Shaping a nanobody against a Lelliottia regulator

A phenylalanine, set among proline, valine and leucine side chains, distinguishes a helical surface of the target, a regulator from Lelliottia. Every structure and ranking described here came from prediction, not from measurement.

Target sequence: MDSCNAREPGRVYQALRQSGSKNLHFLPQTAGEKPVMPEIWGQFLTQIFAMWVREDIGQISVRLFDDTLNGWCGKEMCQKKALVKCQTCPGRRLCTAANDDELCQGYLAFYDYSAPFMKVMRDLMKQNRPAEELMALLRQK

Starting nanobody: QLQLVESGGGLVQAGGSMRLSCAASRNIEFDEMGWHRQAPGKQRELVAKIGGERPTYADSVKGRFTISRDNTKNTVYLQMNSLKVEDTAVYYCAAYDILDFTTYWGQGTQVTVSS

Predicted structure:
């Protein structure tokens, strides 16, 4: 994702859903001609998550969202970053080496936005209920 | 449609405290909610926002105001302490729809801080 696509998360996500993609891994472009800025990356991730959590839990696997839920559930995480700044980072319990460290503020915004949703999914799973039940709770009029 | 109804405003002396309430017509557990205020002759300004884990505040109210949410009552609160005459305004509850960028507003409640 570059600075142009990252401003259009609705279009990007719907195109991927229509293509039949079941496993998504959004990769930011942080160097080169059109790098994505942390604020835009955070907004992109947040809007993708807002769409996914309402319609696609259990239907589409998004690597970042799966990793984040695993972190909330206390499961072993992928490799952690060993950077000094990460020792005091508010997101260190959820963040992994897969997250580009130039975009930390974007990932922090995502973790903050997604936390209430992730807590519900974690609590459902603790009761041996599918996380997909959150979608029913979100279908309010 | 989301309906928002503010209450709890009124007259208070400087240095006093007041708690505003905003009742929502549906579950707001996953919504971004906020309080704005508009003083006479001034533009409406953000006071506090809550949506994720961490609330945010305007600099002029940090340390004095606390936004919170009770999801069992579908209600957002603004606890206002150490009130100043400058805090006099109509206070509006807001909900922000991240998917279509629509803001839903309450009708407002008057807060008047006397010296």
């Amino acid at each position: 994702m570059d600075s142009c696509n990252a401003r259009e998360p609705g279009r990007v996500y719907q195109a991927l859903r229509q293509s039949g993609s079941k496993n998504l891994h959004f990769l930011p472009q942080t160097a080169g001609e059109k790098p994505v800025m942390p604020e835009i990356w955070g907004q992109f991730l947040t809007q993708i998550f807002a769409m996914w959590v309402r319609e696609d839990i259990g239907q589409i696997s998004v690597r970042l969202f799966d990793d984040t839920l695993n972190g909330w559930c206390g499961k072993e995480m992928c490799q952690k970053k060993a950077l000094v700044k990460c020792q005091t980072c508010p997101g260190r319990r959820l963040c992994t080496a897969a997250n580009d460290d130039e975009l930390c503020q974007g990932y922090l915004a995502f973790y903050d936005y997604s936390a209430p949703f992730m807590k519900v999914m974690r609590d459902l799973m603790k009761q041996n209920r599918p996380a997909e039940e959150l979608m029913a709770l979100l279908r309010q009029k | 449609q989301l309906q928002l109804v503010e209450s709890g405003g009124g007259l208070v002396q400087a240095g006093g405290s007041m708690r505003l309430s905003c009742a929502a017509s549906r579950n707001i557990e996953f919504d971004e909610m906020g309080w704005h205020r508009q003083a006479p002759g001034k533009q409406r300004e953000l006071v506090a926002k809550i949506g994720g884990e961490r609330p945010t505040y305007a600099d002029s109210v940090k340390g004095r105001f606390t936004i919170s949410r009770d999801n069992t009552k579908n209600t957002v609160y603004l606890q206002m302490n150490s009130l100043k005459v400058e805090d006099t305004a109509v206070y509006y509850c807001a909900a922000y729809d991240i998917l279509d960028f629509t803001t839903y507003w309450g009708q407002g409640t008057q807060v008047t801080v006397s010296s």

Residues are numbered sequentially along each chain, not by an antibody scheme. At the start, binder Phe30 in CDR1 lay against that phenylalanine, Phe117, and target Pro116, Val120, Leu134 and Leu138. In CDR2, Glu53 and Arg54 formed salt bridges with target Lys119 and Asp112, respectively. In CDR3, Ile98 met target Thr46 and Gln47, and Leu99 met target Ala50. Each variant was made from, and compared with, the best design so far, the incumbent.

The first variant, R26N and F30N in CDR1 with L99I in CDR3, ranked lower. It could not be placed reliably on the target. A small polar asparagine probably suited Phe30's hydrophobic surroundings poorly, although that change was not isolated.

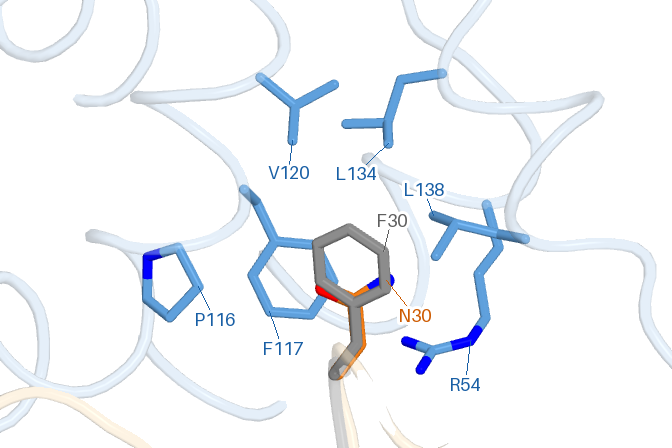
F30N on the earlier pose near target Phe117 and Val120, with the old side chain gray, the new orange and target residues blue. Only one of the repeated predictions is pictured each time, with dashes for its possible hydrogen bonds; the discussion ignores those that don't recur across predictions.

Combining E29L in CDR1 with G52D in CDR2 was predicted to be advantageous, and both were kept. Where glycine had only grazed the target, Asp52 met its Pro116 and paired with its positively charged Lys119, while position 29 still lacked a steady partner. The pose shifted: binder Glu53 lost its hydrogen bonds to target Asp112, and binder Asp97 gained a salt bridge to target Lys141.

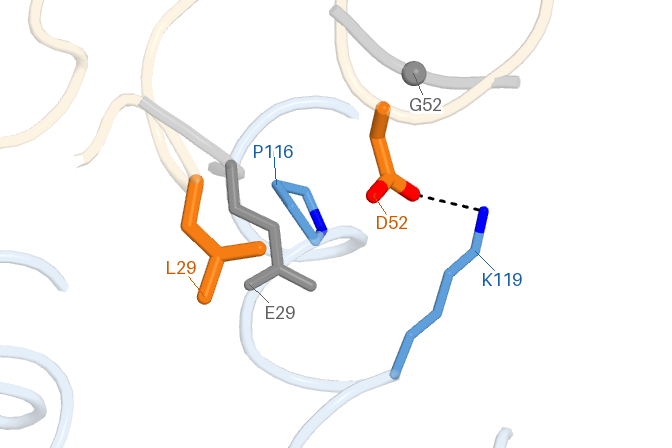
G52D and E29L on the new pose, with target Pro116 and Lys119.

L99D in CDR3 brought a large predicted loss. Leu99 had by then rested against target Ala50, Phe117 and Leu138, and the variant had no dependable pose. The likely cause was the cost of burying a carboxylate among nonpolar groups.

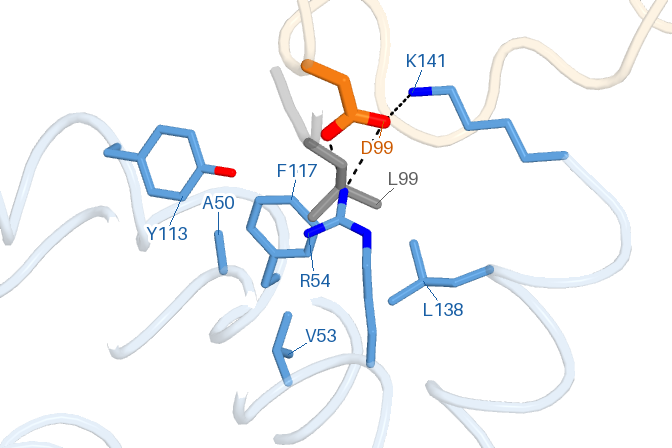
L99D with target Ala50, Phe117 and Leu138.

F30L in CDR1 with E53Y in CDR2 ranked far lower, and its placement was uncertain. Binder Glu53 had no steady contact to lose, so removing the Phe30 ring from the hydrophobic patch seemed the likelier cause.

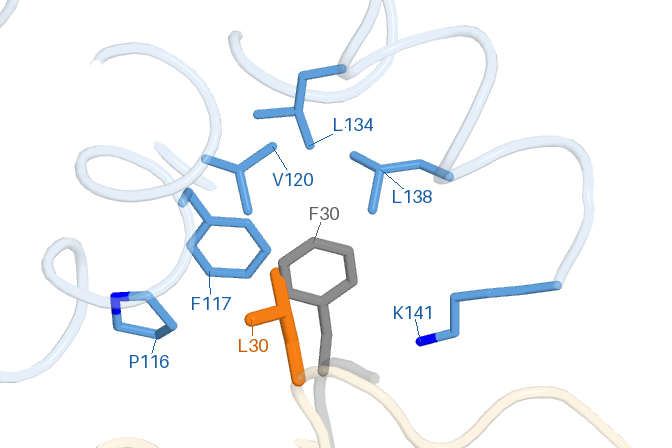
F30L on the earlier pose, with target Phe117, Val120 and Leu134.

G51L in CDR2 was predicted to be beneficial and joined the incumbent. Unlike glycine, leucine brushed target Asp112, Tyr113 and Pro116, and binder Arg54 gained a salt bridge to Asp112. Such light contact suggested a partly indirect benefit, perhaps from steadying the loop.

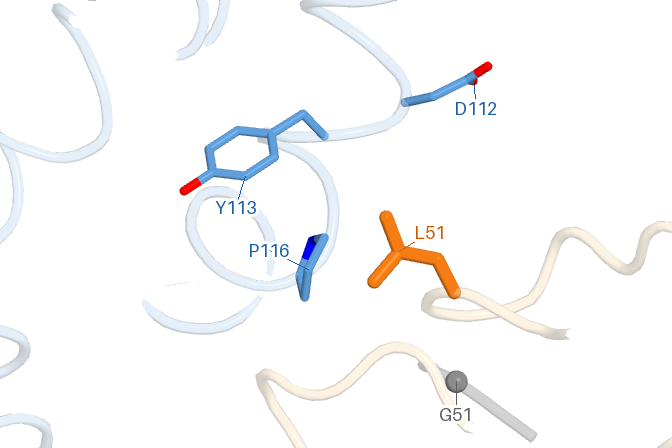
G51L with target Asp112, Tyr113 and Pro116.

R26H, R54P and D97E, one in each CDR, were predicted to be very damaging. Glu97 kept the salt bridge to target Lys141, but His26 no longer touched that residue, and uncharged Pro54 could not pair with target Asp112. The pose moved, and binder Asp52 and Glu53 lost their bridges to target Lys119, suggesting that CDR2 had lost its anchorage.

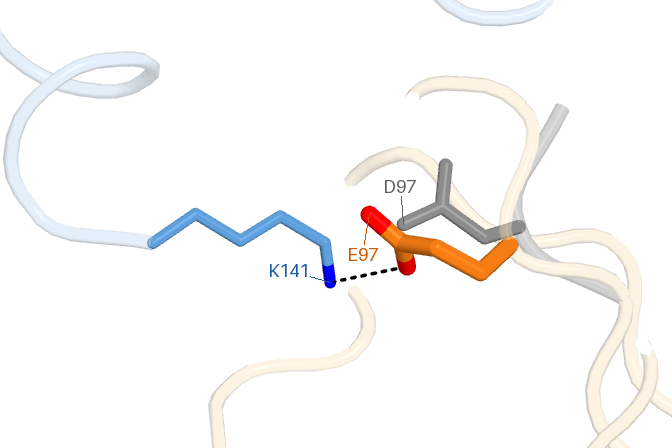
D97E on the new pose, with target Lys141.

The variant carrying D52P and E53F in CDR2 and I98F in CDR3 ranked far lower. No reliable pose emerged. It removed both acids facing target Lys119 and enlarged a side chain that now lay against target Tyr113 and Phe117; either could have mattered.

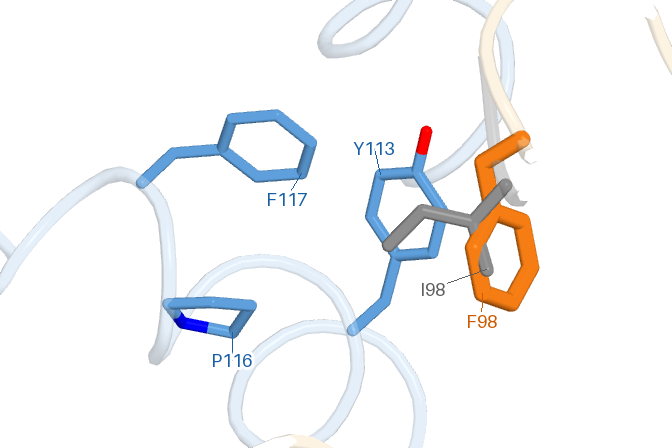
I98F on the earlier pose, with target Tyr113, Pro116 and Phe117.

E53D in CDR2 with Y96R and L98's precursor change, I98L, in CDR3 gave a large predicted gain and became the incumbent. Asp53 kept the bridge to target Lys119, Leu98 kept the backbone hydrogen bond to target Tyr113 and the packing against Tyr113 and Phe117, and position 96 still had no steady contact. These similar contacts did not explain the gain. The fit may have improved elsewhere, as binder Leu51, Leu99 and Phe101 settled against target Asp112, Arg54 and Thr46, respectively.

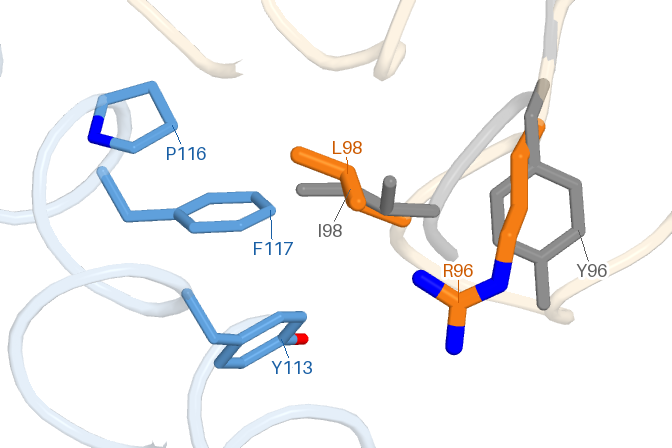
I98L and Y96R with target Tyr113, Pro116 and Phe117.

On its own, F30Y in CDR1 was predicted to be strongly deleterious. Tyrosine retained most of the ring's contacts and added a backbone hydrogen bond with target Lys141, but lost target Pro116. The nonpolar patch apparently accommodated the extra hydroxyl poorly.

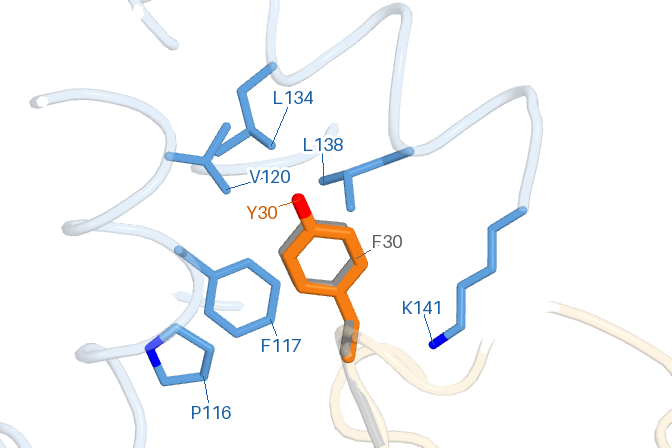
F30Y with target Pro116, Phe117 and Lys141.

Changing CDR2 by D53E and CDR3 by L98R and T102E produced a large predicted loss. Arg98 added a hydrogen bond to the backbone of target Tyr113 but gave up target Phe117, plausibly a poor exchange. Glu53 did not hold the bridge to target Lys119, and position 102 had no steady contact before or after.

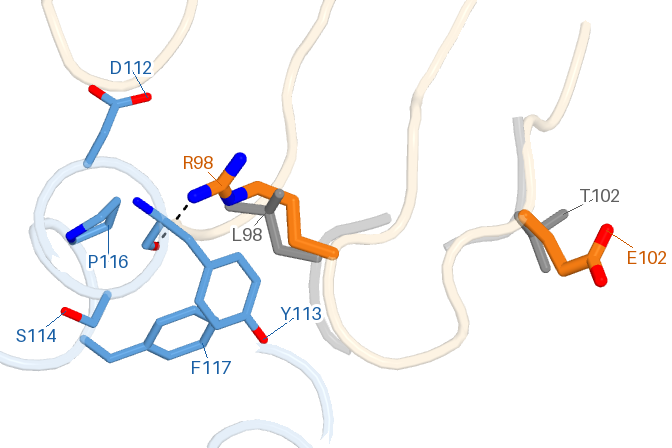
L98R and T102E with target Tyr113 and Phe117.

L29I, L51F and D97L, spread across the CDRs, were predicted to be very harmful. Ile29 and Phe51 touched the same target residues as their predecessors, whereas Leu97 forfeited the salt bridge to target Lys141. That lost charge pair may have contributed, as may the withdrawal of binder Phe101 from target Thr46 and Ala50.

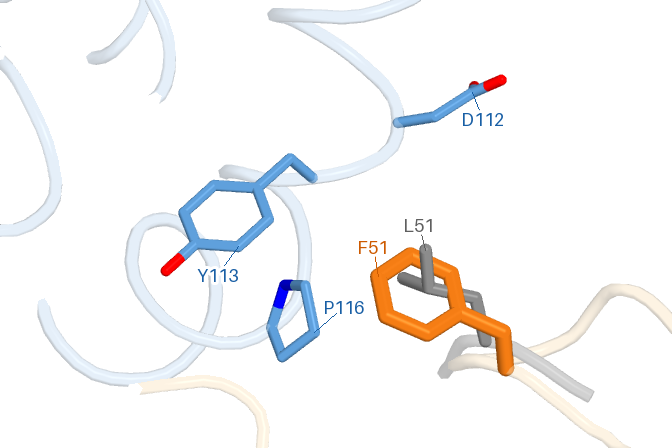
L51F with target Asp112, Tyr113 and Pro116.

Pairing L29Q in CDR1 with L98R in CDR3 ranked far lower. Position 29 stayed peripheral, while Arg98 again exchanged contact with target Phe117 for a hydrogen bond to target Tyr113. The repetition suggested that leucine's nonpolar packing was worth more than the added bond.

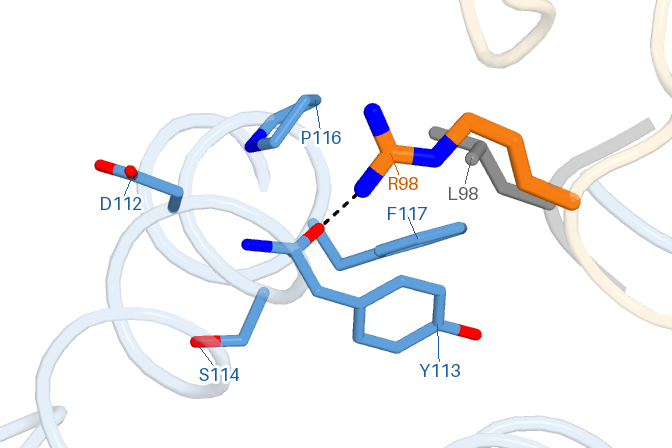
L98R with target Tyr113, Pro116 and Phe117.

F30Y in CDR1 with L51G and R54Y in CDR2 was predicted to be highly damaging, and its pose was unresolved. It combined a tyrosine already unfavorable alone with the removal of side chains that had engaged target Asp112 and Tyr113.

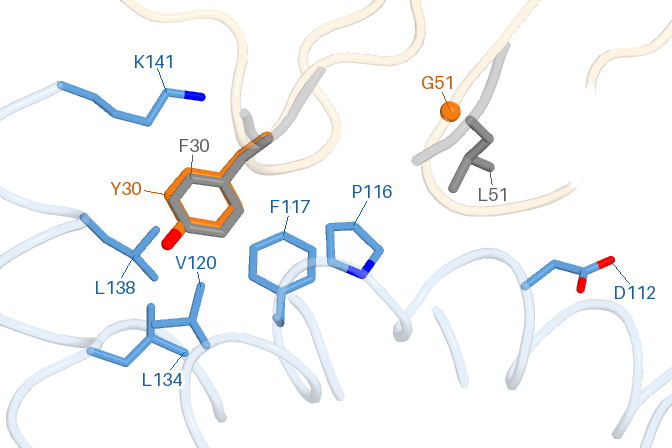
F30Y and L51G on the earlier pose, with target Asp112, Phe117 and Val120.

The adjacent CDR1 changes L29F and F30L gave a large predicted loss. Phe29 pressed more closely on target Val120, but Leu30 retained only target Pro116 and Phe117, losing Val120, Leu134, Leu138 and Lys141. Leucine appeared too small to span the patch.

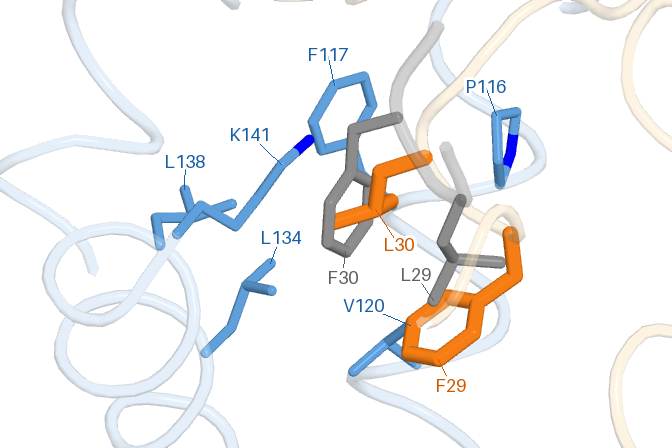
F30L and L29F with target Phe117, Val120, Leu134 and Leu138.

With L29Y and F30Y in the same loop, the design ranked far lower. It could not be positioned with confidence, so its contacts were unknown, but the outcome agreed with that of F30Y alone.

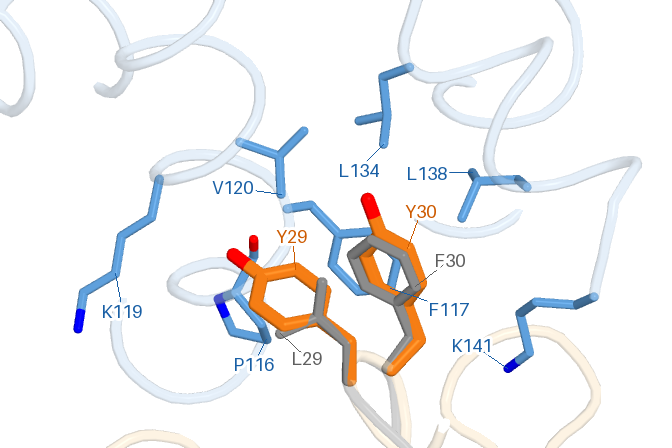
F30Y and L29Y on the earlier pose, with target Pro116, Phe117 and Val120.

L51G, D53H and R54Y, all in CDR2, were predicted to be strongly deleterious. In a shifted pose, Gly51 only skimmed target Asp112, His53 and Tyr54 made backbone hydrogen bonds with it, and Tyr54 reached target Pro90. These contacts apparently did not repay the lost leucine packing and the salt bridges from positions 53 and 54 to target Lys119 and Asp112.

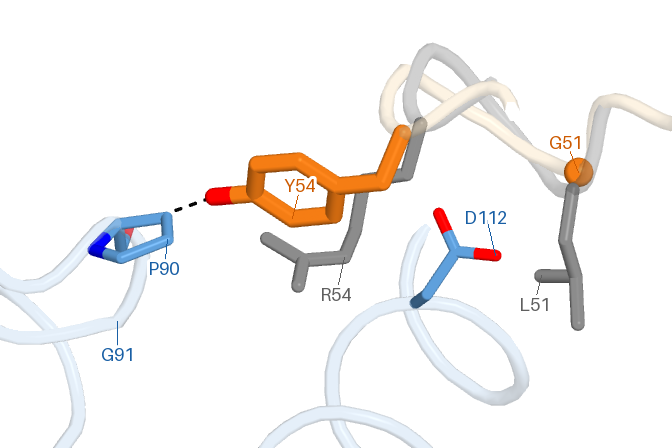
R54Y and L51G on the new pose, with target Pro90, Gly91 and Asp112.

The best design was therefore the eighth variant, which carried E29L, G51L, G52D, E53D, Y96R and I98L and ranked far higher than the start, with a confidently predicted interface.

Final nanobody: QLQLVESGGGLVQAGGSMRLSCAASRNILFDEMGWHRQAPGKQRELVAKILDDRPTYADSVKGRFTISRDNTKNTVYLQMNSLKVEDTAVYYCAARDLLDFTTYWGQGTQVTVSS

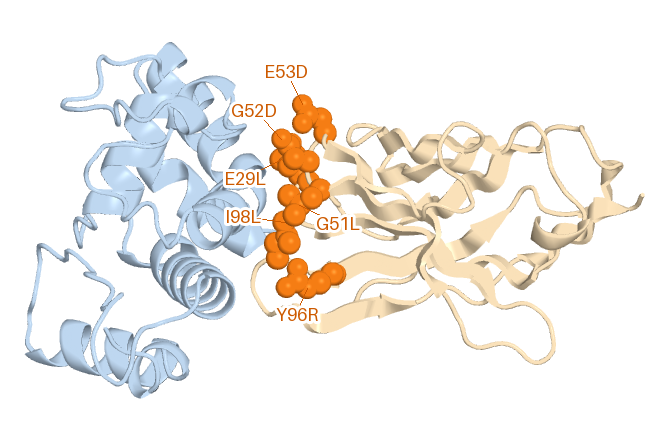
The final complex, with the target pale blue, the binder pale orange and side chains that differ from the start as orange spheres.

The predictions favored a hydrophobic center bordered by complementary charges. At the center, binder position 30 called for phenylalanine, spanning target Pro116, Phe117, Val120, Leu134 and Leu138. Leucines at 98 and 99 adjoined target Phe117, while binder Leu51 and Phe101 met target Tyr113. At the border, the favored arrangement placed aspartates at 52 and 53 against target Lys119, arginine at 54 against target Asp112, and aspartate at 97 against target Lys141, though none of these charges was tested alone. The predictions argued against smaller or more polar residues at 30, charge at 98 or 99, and trading nonpolar packing or salt bridges for extra hydrogen bonds.